# Mutations of a nanobody against a Rickettsia tetratricopeptide repeat protein

The target was a tetratricopeptide repeat family protein from Rickettsia.

Target sequence: MNNEEKFAYAAYLGRIGWYYRTWSDPKKAIEYDTKAKQVFDEVKGYDSIKCNVVFGSAISNIQLGNLEEAEKNIQMMEDMFNQNLVDQTDIATIYYAKAKLFNI

Starting nanobody, numbered sequentially along the chain: QVQLVESGGALVQPGGSLRLSCAASGFLVEYYNTRWYRQAPGKEREWVAGMAISGIVISYEDSVKGRFTISRDDARNTVYLQMNSLKPEDTAVYYCNVIDNREYWGQGTQVTVSS

Folding the sequences together gives this model.
């Protein structure tokens, strides 16, 4: 698969993760997040959607009470965007995740 | 072929409402952060609102908070900006924008708020 085809497949897997998250199945959601991340390891660019998959994992880990893993997910989001790859919307996503973790 | 087309701009009275649409083709809006910008005559283009890919995280420029609402219809591949309590200072050309690998802009739609 070329870069665009790998992106589309990884994005699809990430969307399935969000589907399960919406229906209150965080374990299934993380399972698909993991599959998406593995494909995204081979994708150049698309950092905002890569971050969105990690964001989903953070939310699901918080829901499961896996707070140490949620902190790792949030740190990964910050690391992804420390290189001038973020826009205002990605920054807002990081702060939202931190707020959810702190409030638990 | 990637395209963004804004529509819904009009002349309205102060206090009125408008709903802008941004129809996308050649890509799925649900895979990108989506944003609205505006540019008034003689001013620099300014960010107005943004929606993260998840659709959960939304942010607004301070002067439009509580008046404007960004939303997205993934089935129609369209982003919206609902503008309420419009003021003369909201007069501008409004642009939708998507960015990741590349930056995509629409051609803009004119909003004029005048008594």
């Amino acid at each position: 698969m070329n870069n665009e085809e790998k992106f589309a497949y990884a994005a699809y897997l990430g969307r399935i993760g969000w589907y399960y998250r919406t229906w209150s199945d965080p374990k299934k959601a993380i399972e698909y997040d993991t599959k998406a991340k593995q494909v995204f390891d081979e994708v150049k660019g698309y950092d905002s959607i890569k971050c969105n998959v990690v964001f989903g994992s953070a939310i699901s880990n918080i829901q499961l009470g896996n707070l140490e893993e949620a902190e790792k997910n949030i740190q990964m989001m910050e690391d992804m965007f420390n290189q001038n790859l973020v826009d205002q919307t990605d920054i807002a996503t990081i702060y939202y995740a931190k707020a959810k973790l702190f409030n638990i | 072929q990637v395209q963004l087309v804004e529509s819904g701009g009009a002349l309205v009275q102060p206090g009125g409402s408008l709903r802008l649409s941004c129809a996308a083709s050649g890509f799925l809006v649900e895979y990108y952060n989506t944003r609205w910008y505006r540019q008034a005559p003689g001013k620099e283009r300014e960010w107005v609102a943004g929606m993260a890919i998840s659709g959960i995280v939304i942010s607004y420029e301070d002067s439009v908070k509580g008046r404007f609402t960004i939303s997205r219809d993934d089935a129609r591949n369209t982003v919206y900006l609902q503008m309420n309590s419009l003021k003369p200072e909201d007069t501008a050309v409004y642009y939708c924008n998507v960015i990741d690998n590349r930056e995509y802009w629409g051609q803009g739609t004119q909003v004029t708020v005048s008594s």

All structures and binding outcomes described here were computed rather than measured.

## 1. Positions 53, 57 and 101

When the binder received threonine in place of Ile53, serine in place of Val57 and glutamine in place of Asn101, the predicted complex was far weaker. Ile53 had rested against target Ser48, Ile49 and Asn52, and Val57 against target Phe55, Ala92, Thr93 and Tyr96, while Asn101 was peripheral. The variant could not be placed reliably. Lost hydrophobic packing in CDR2 was a plausible cause, although no single mutation could be blamed.

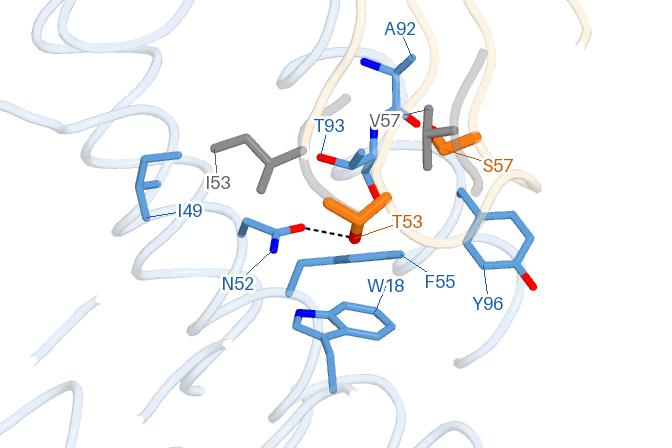
Serine in place of Val57 and threonine in place of Ile53, with old side chains gray, new ones orange and target residues, including Ile49, Asn52, Phe55 and Tyr96, blue. Throughout, dashed lines are the polar contacts of just the one model drawn; the description keeps to bonds found in a majority of the models.

## 2. Position 59

With isoleucine in place of Ser59, affinity was predicted to increase. The serine had only grazed target Ala92, whereas isoleucine packed against both that residue and target Gln88. The larger nonpolar side chain probably covered surface that serine left open. This variant replaced the starting design as the running best.

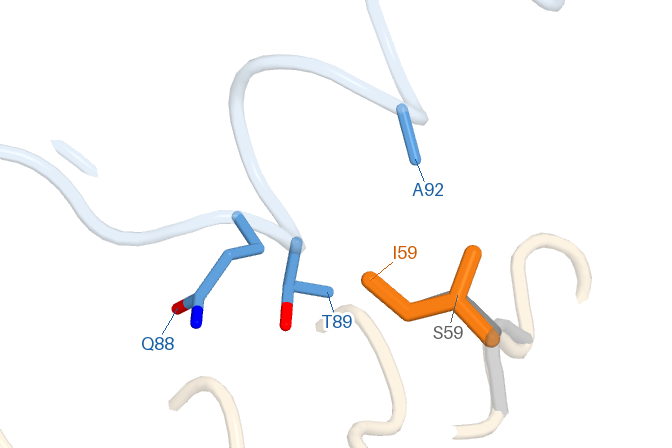
Isoleucine in place of Ser59, beside target Gln88, Thr89 and Ala92.

## 3. Positions 33 and 59

Tryptophan in place of Asn33, together with histidine in place of Ile59, was highly unfavorable for predicted binding. Asn33, in CDR1, had hydrogen-bonded to target Ser48, Asp87 and Asp90. No dependable model of the new complex emerged, so the cost may have come from disturbing that polar network, from losing the isoleucine's packing, or from both.

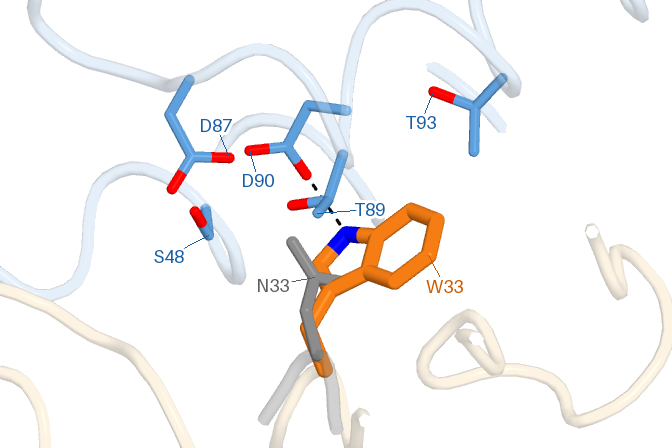
Tryptophan in place of Asn33, near target Ser48, Asp87, Thr89 and Asp90.

## 4. Position 100

Serine in place of Asp100 was classed as affinity-reducing in the predictions. The aspartate, in CDR3, had hydrogen-bonded to the backbone of target Tyr46, Asp47 and Ser48, while serine made only glancing contacts. A carboxylate can accept hydrogen bonds from several backbone amides at once, which a short hydroxyl side chain presumably could not match.

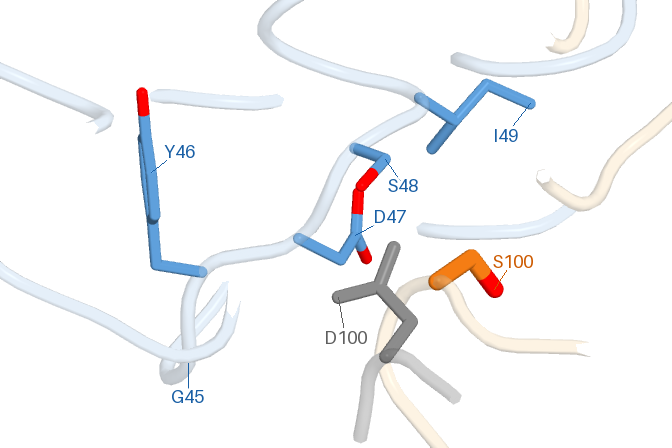
Serine in place of Asp100, alongside the target stretch from Gly45 to Ile49.

## 5. Positions 59 and 99

Benchmarked against the running best, the variant with serine in place of Ile59 and glycine in place of Ile99 ranked far lower for predicted binding. Position 59 again only brushed target Ala92, and position 99 lost its faint contact with target Asp87. Binder Ser54 also lost a backbone hydrogen bond to target Asn52. Glycine may have loosened CDR3, compounding the reversal of the earlier gain.

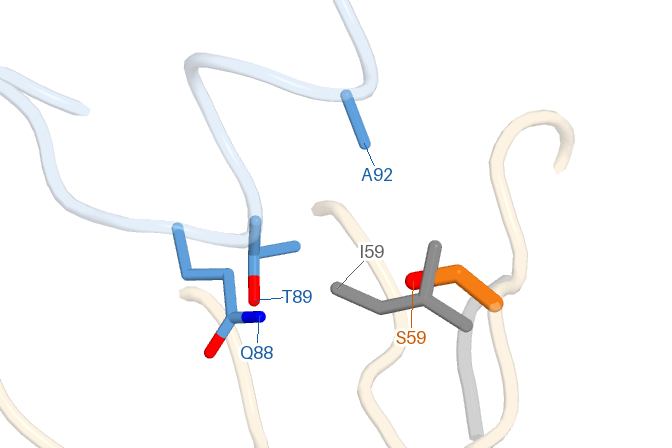
Serine in place of Ile59, beside target Gln88, Thr89 and Ala92.

## 6. Position 100

When asparagine was introduced in place of Asp100, the modelled complex was much weaker. Asparagine lay against target Tyr46 and Ile49 but made none of the aspartate's bonds to the target backbone. A new hydrogen bond from binder Asn101 to the backbone of target Asp47 did not compensate. Because the two side chains are similar in size, the result pointed to the carboxylate itself.

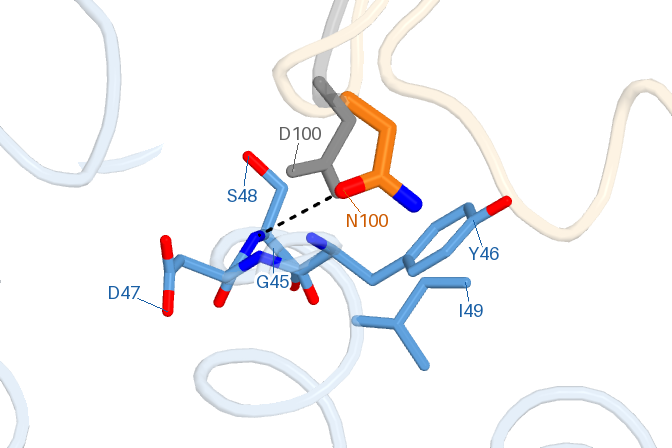
Asparagine in place of Asp100, with target Tyr46, Asp47, Ser48 and Ile49.

## 7. Position 53

With valine in place of Ile53, affinity was expected to fall sharply. Valine still touched target Ser48, Ile49 and Asn52, so its own contacts did not explain the loss. Elsewhere, binder Asp100 came close to the like-charged target Asp47, and binder Asn101 no longer packed against target Tyr46, which suggested a less favorable seating of the nanobody.

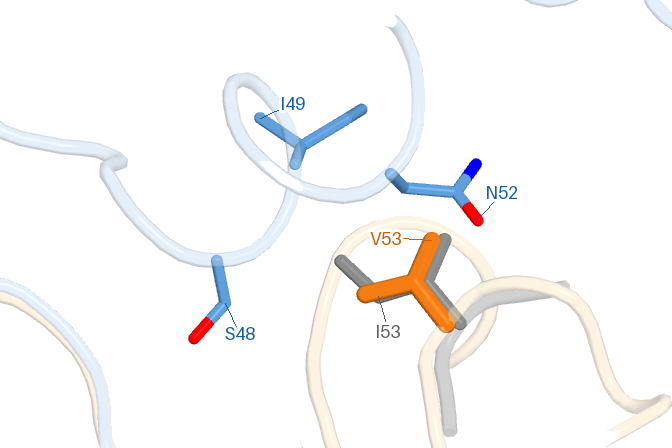
Valine in place of Ile53, next to target Ser48, Ile49 and Asn52.

## 8. Position 100

Glycine in place of Asp100 was computed to be very unfavorable for binding. The hydrogen bonds to the target backbone vanished, leaving a marginal contact with target Ser48, and new packing of binder Ile99 against target Asp87 did not make up for them. In this background, the aspartate appeared to anchor CDR3.

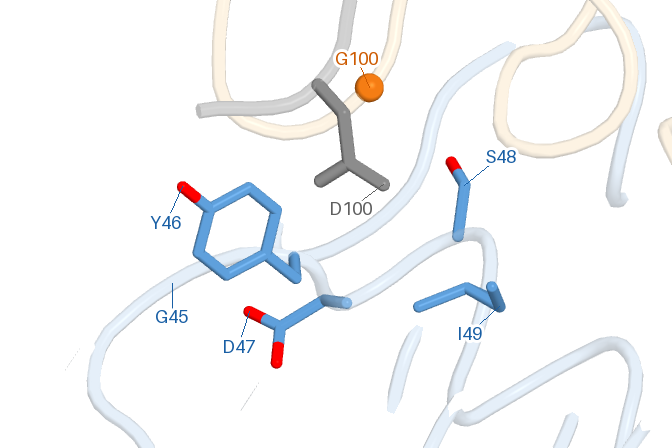
Glycine in place of Asp100, facing target residues Gly45 to Ile49.

## 9. Positions 33 and 51

The predictions marked histidine in place of Asn33, combined with serine in place of Met51, as strongly affinity-reducing. Met51 had scarcely reached target Thr89, whereas Asn33 had bonded to target Ser48, Asp87 and Asp90. The variant's binding mode was uncertain. Histidine may have fitted those partners poorly, or the loss of methionine may have unsettled CDR2.

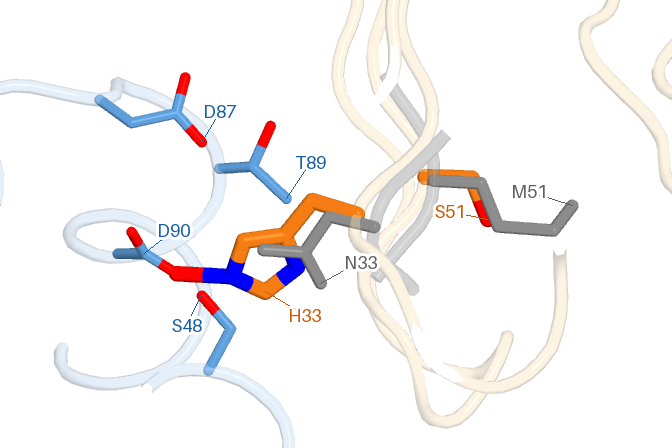
Histidine in place of Asn33 and serine in place of Met51, near target Ser48, Asp87, Thr89 and Asp90.

## 10. Positions 52, 53 and 99

Compared with the running best, the variant with valine in place of Ala52, glutamate in place of Ile53 and valine in place of Ile99 ranked far lower for computed binding. It gave no trustworthy bound structure. Of the original residues, only Ile53 had packed closely against the target, so a charge there was a reasonable suspect, though its effect was not isolated.

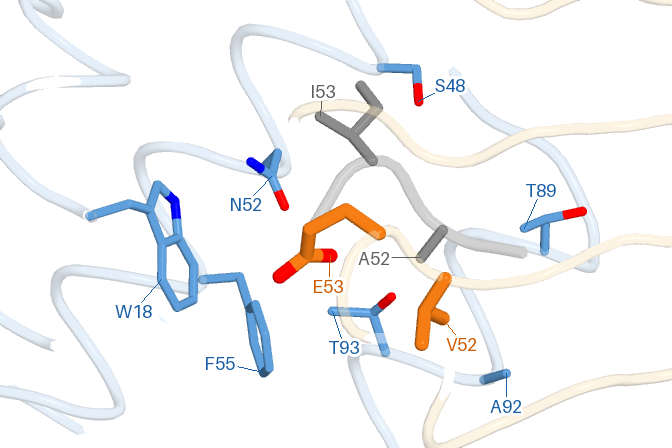
Glutamate in place of Ile53 and valine in place of Ala52, with target residues including Ser48, Asn52, Thr89 and Thr93.

## 11. Position 99

When phenylalanine was introduced in place of Ile99, the predicted complex was about as tight as before. The ring packed against target Asp87, which isoleucine had hardly reached, and binder Asn33 gained a hydrogen bond to target Thr89. However, binder Asn101 lost its packing with target Tyr46. These changes may have cancelled out, and the mutation was not kept.

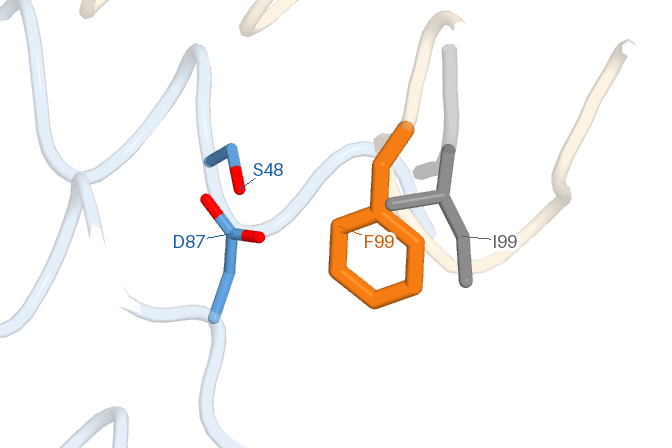
Phenylalanine in place of Ile99, beside target Ser48 and Asp87.

## 12. Position 53

With serine in place of Ile53, predicted affinity decreased steeply. Serine hydrogen-bonded to target Asn52 but gave up the packing against target Ser48, Ile49 and Asn52, and binder Ser54 lost its backbone hydrogen bond to that same asparagine. A polar contact seemed a poor substitute for isoleucine's nonpolar bulk.

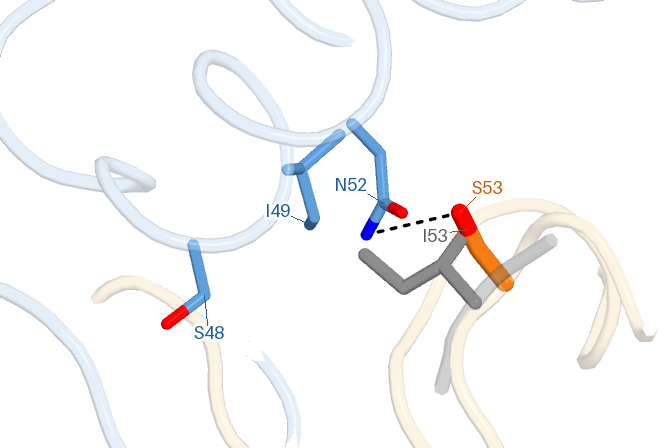
Serine in place of Ile53, next to target Ser48, Ile49 and Asn52.

## 13. Positions 33, 50 and 100

The combination of tyrosine in place of Asn33, serine in place of Gly50 and serine in place of Asp100 was favorable for predicted binding. Tyrosine retained a hydrogen bond to target Asp90 and spread across target Ser48, Val86, Asp87 and Asp90. Binder Ser50 added a hydrogen bond to target Asp87, while binder Ser100 only skimmed target Ile49, and binder Tyr31 lost its packing with target Phe7 and Ile49.

Serine at position 100 had been detrimental alone, so the gain probably arose at position 33, position 50 or both. Tyrosine offers a broad ring and a hydroxyl, which may suit this polar patch. All three mutations joined Ile59 in the running best.

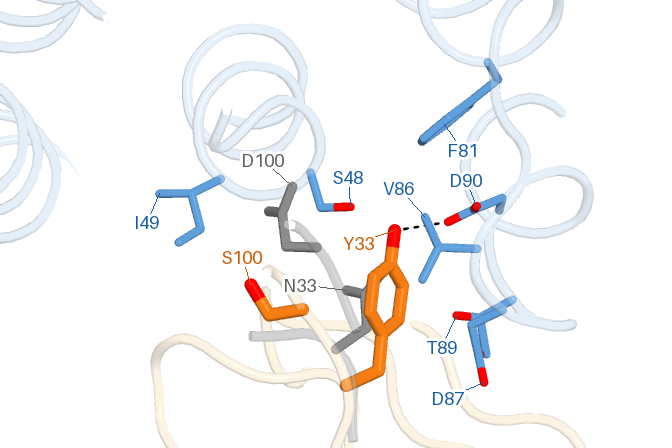
Tyrosine in place of Asn33 and serine in place of Asp100, with target residues including Ser48, Ile49, Val86, Asp87 and Asp90.

## 14. Positions 35 and 58

Lysine in place of Arg35, paired with lysine in place of Ile58, was predicted to be affinity-enhancing. Position 35 kept its salt bridge with target Asp87, and position 58 had no stable target contact before or after. Binder Tyr31 regained target Ile49 and binder Tyr33 exchanged target Val86 for Thr89, but binder Ser50 lost its hydrogen bond and binder Trp47 its packing with target Gln88. These mixed shifts did not clearly explain the gain. Both lysines were carried forward.

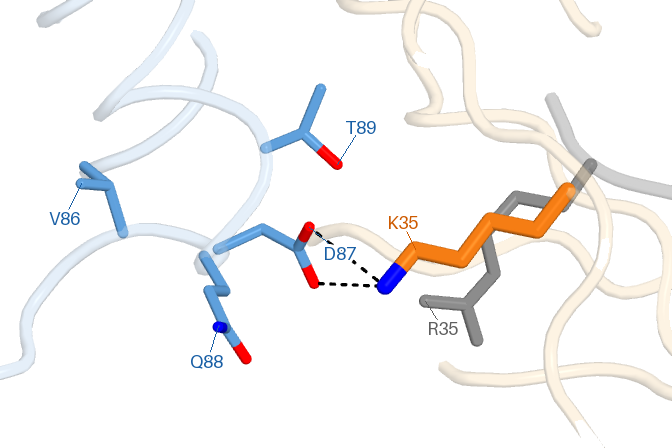
Lysine in place of Arg35, near target Val86, Asp87, Gln88 and Thr89.

## 15. Position 50

Set against the running best, the variant with tyrosine in place of Ser50 ranked far lower for predicted binding. Serine had sat just within reach of target Thr89, and the variant could not be positioned with confidence. A site that had accommodated glycine and serine probably lacked room for an aromatic ring.

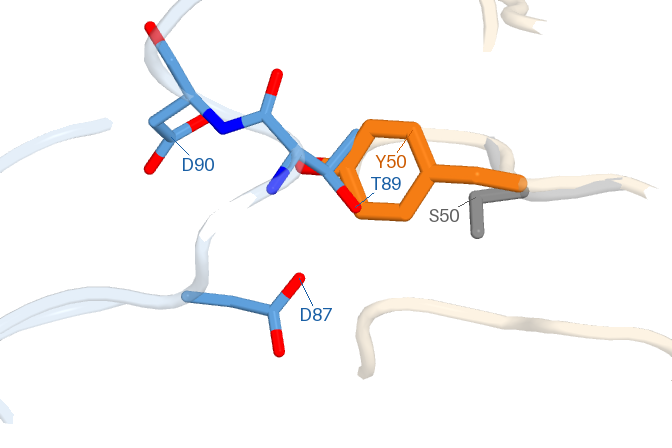
Tyrosine in place of Ser50, laid onto the earlier design's pose, with target Asp87, Thr89 and Asp90.

## 16. Positions 33 and 59

When asparagine was restored in place of Tyr33 and serine in place of Ile59, the modelled complex was far weaker. Asparagine hydrogen-bonded to target Ser48, Asp87 and Asp90 but lacked the ring's packing against them. Serine gave up the isoleucine's contact, by then with target Thr89. The combined loss suggested that hydrogen bonds could not replace the surface covered by the larger residues.

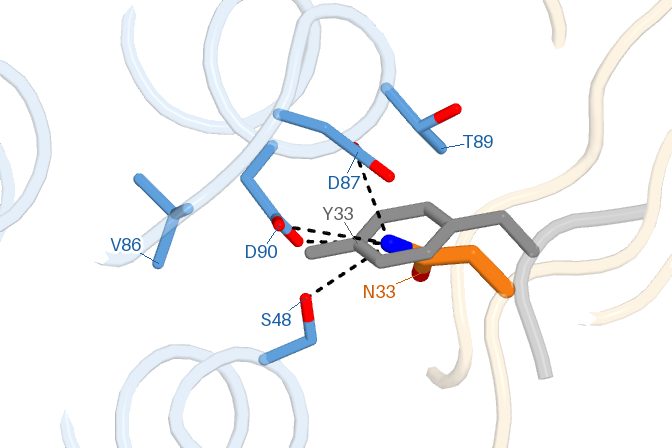
Asparagine in place of Tyr33, among target Ser48, Val86, Asp87, Thr89 and Asp90.

## 17. Positions 57 and 59

With glutamate in place of Val57 and threonine in place of Ile59, affinity was expected to drop greatly. Valine had nestled against target Ala92, Thr93 and Tyr96, and isoleucine against target Thr89. No reliable arrangement was found for the variant. Burying a charge against this helical surface was probably costly, although the smaller, more polar threonine may also have contributed.

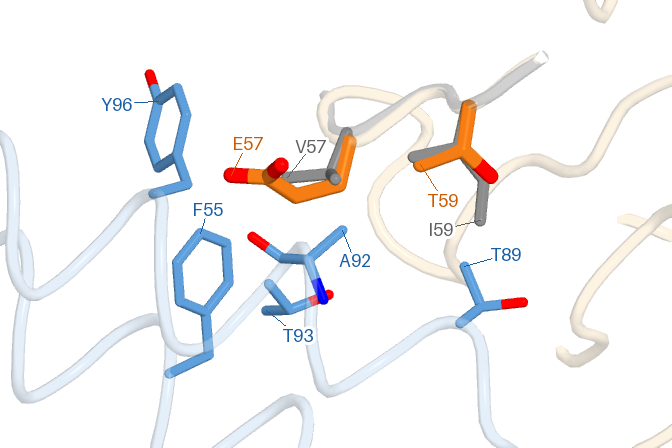
Glutamate in place of Val57 and threonine in place of Ile59, laid onto the earlier design's pose, with target Phe55, Thr89, Ala92, Thr93 and Tyr96.

## The final design and what the predictions favored

The best design overall was variant 14, whose predicted binding ranked far above that of the start and whose interface was modelled with confidence. It differed from the starting nanobody by Tyr33, Lys35, Ser50, Lys58, Ile59 and Ser100.

Final sequence: QVQLVESGGALVQPGGSLRLSCAASGFLVEYYYTKWYRQAPGKEREWVASMAISGIVKIYEDSVKGRFTISRDDARNTVYLQMNSLKPEDTAVYYCNVISNREYWGQGTQVTVSS

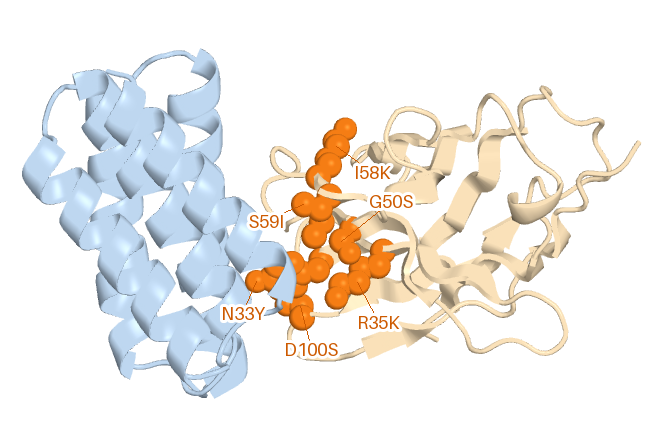
The whole final complex, with the target pale blue, the binder pale orange and the side chains that differ from the start as orange spheres.

In CDR2, the predictions favored nonpolar side chains: isoleucine at 53 against target Ser48 and Asn52, valine at 57 against target Ala92, Thr93 and Tyr96, and isoleucine at 59 against target Thr89. Single mutations supported both isoleucines, whereas Val57 was changed only in combinations. Binder Ser54 and Ile56, never varied, together covered target Trp18, Phe55 and Tyr96.

In CDR1, the favored designs met the target's acidic loop with tyrosine at 33, bonded to target Asp90, and a positive charge at 35, paired with target Asp87. The unvaried binder residues Glu30 and Tyr31 supplied a salt bridge to target Arg15 and packing against target Ala11 and Ile49. In CDR3, binder Asn101 rested against target Tyr46, and aspartate was preferred at 100 except when serine arrived together with Tyr33 and Ser50.

The predictions disfavored a shorter or polar residue at binder position 53 and a bulky ring at 50. Less certainly, since these came only in combinations, they also disfavored tryptophan or histidine at 33, serine or glutamate at 57, and glycine at 99.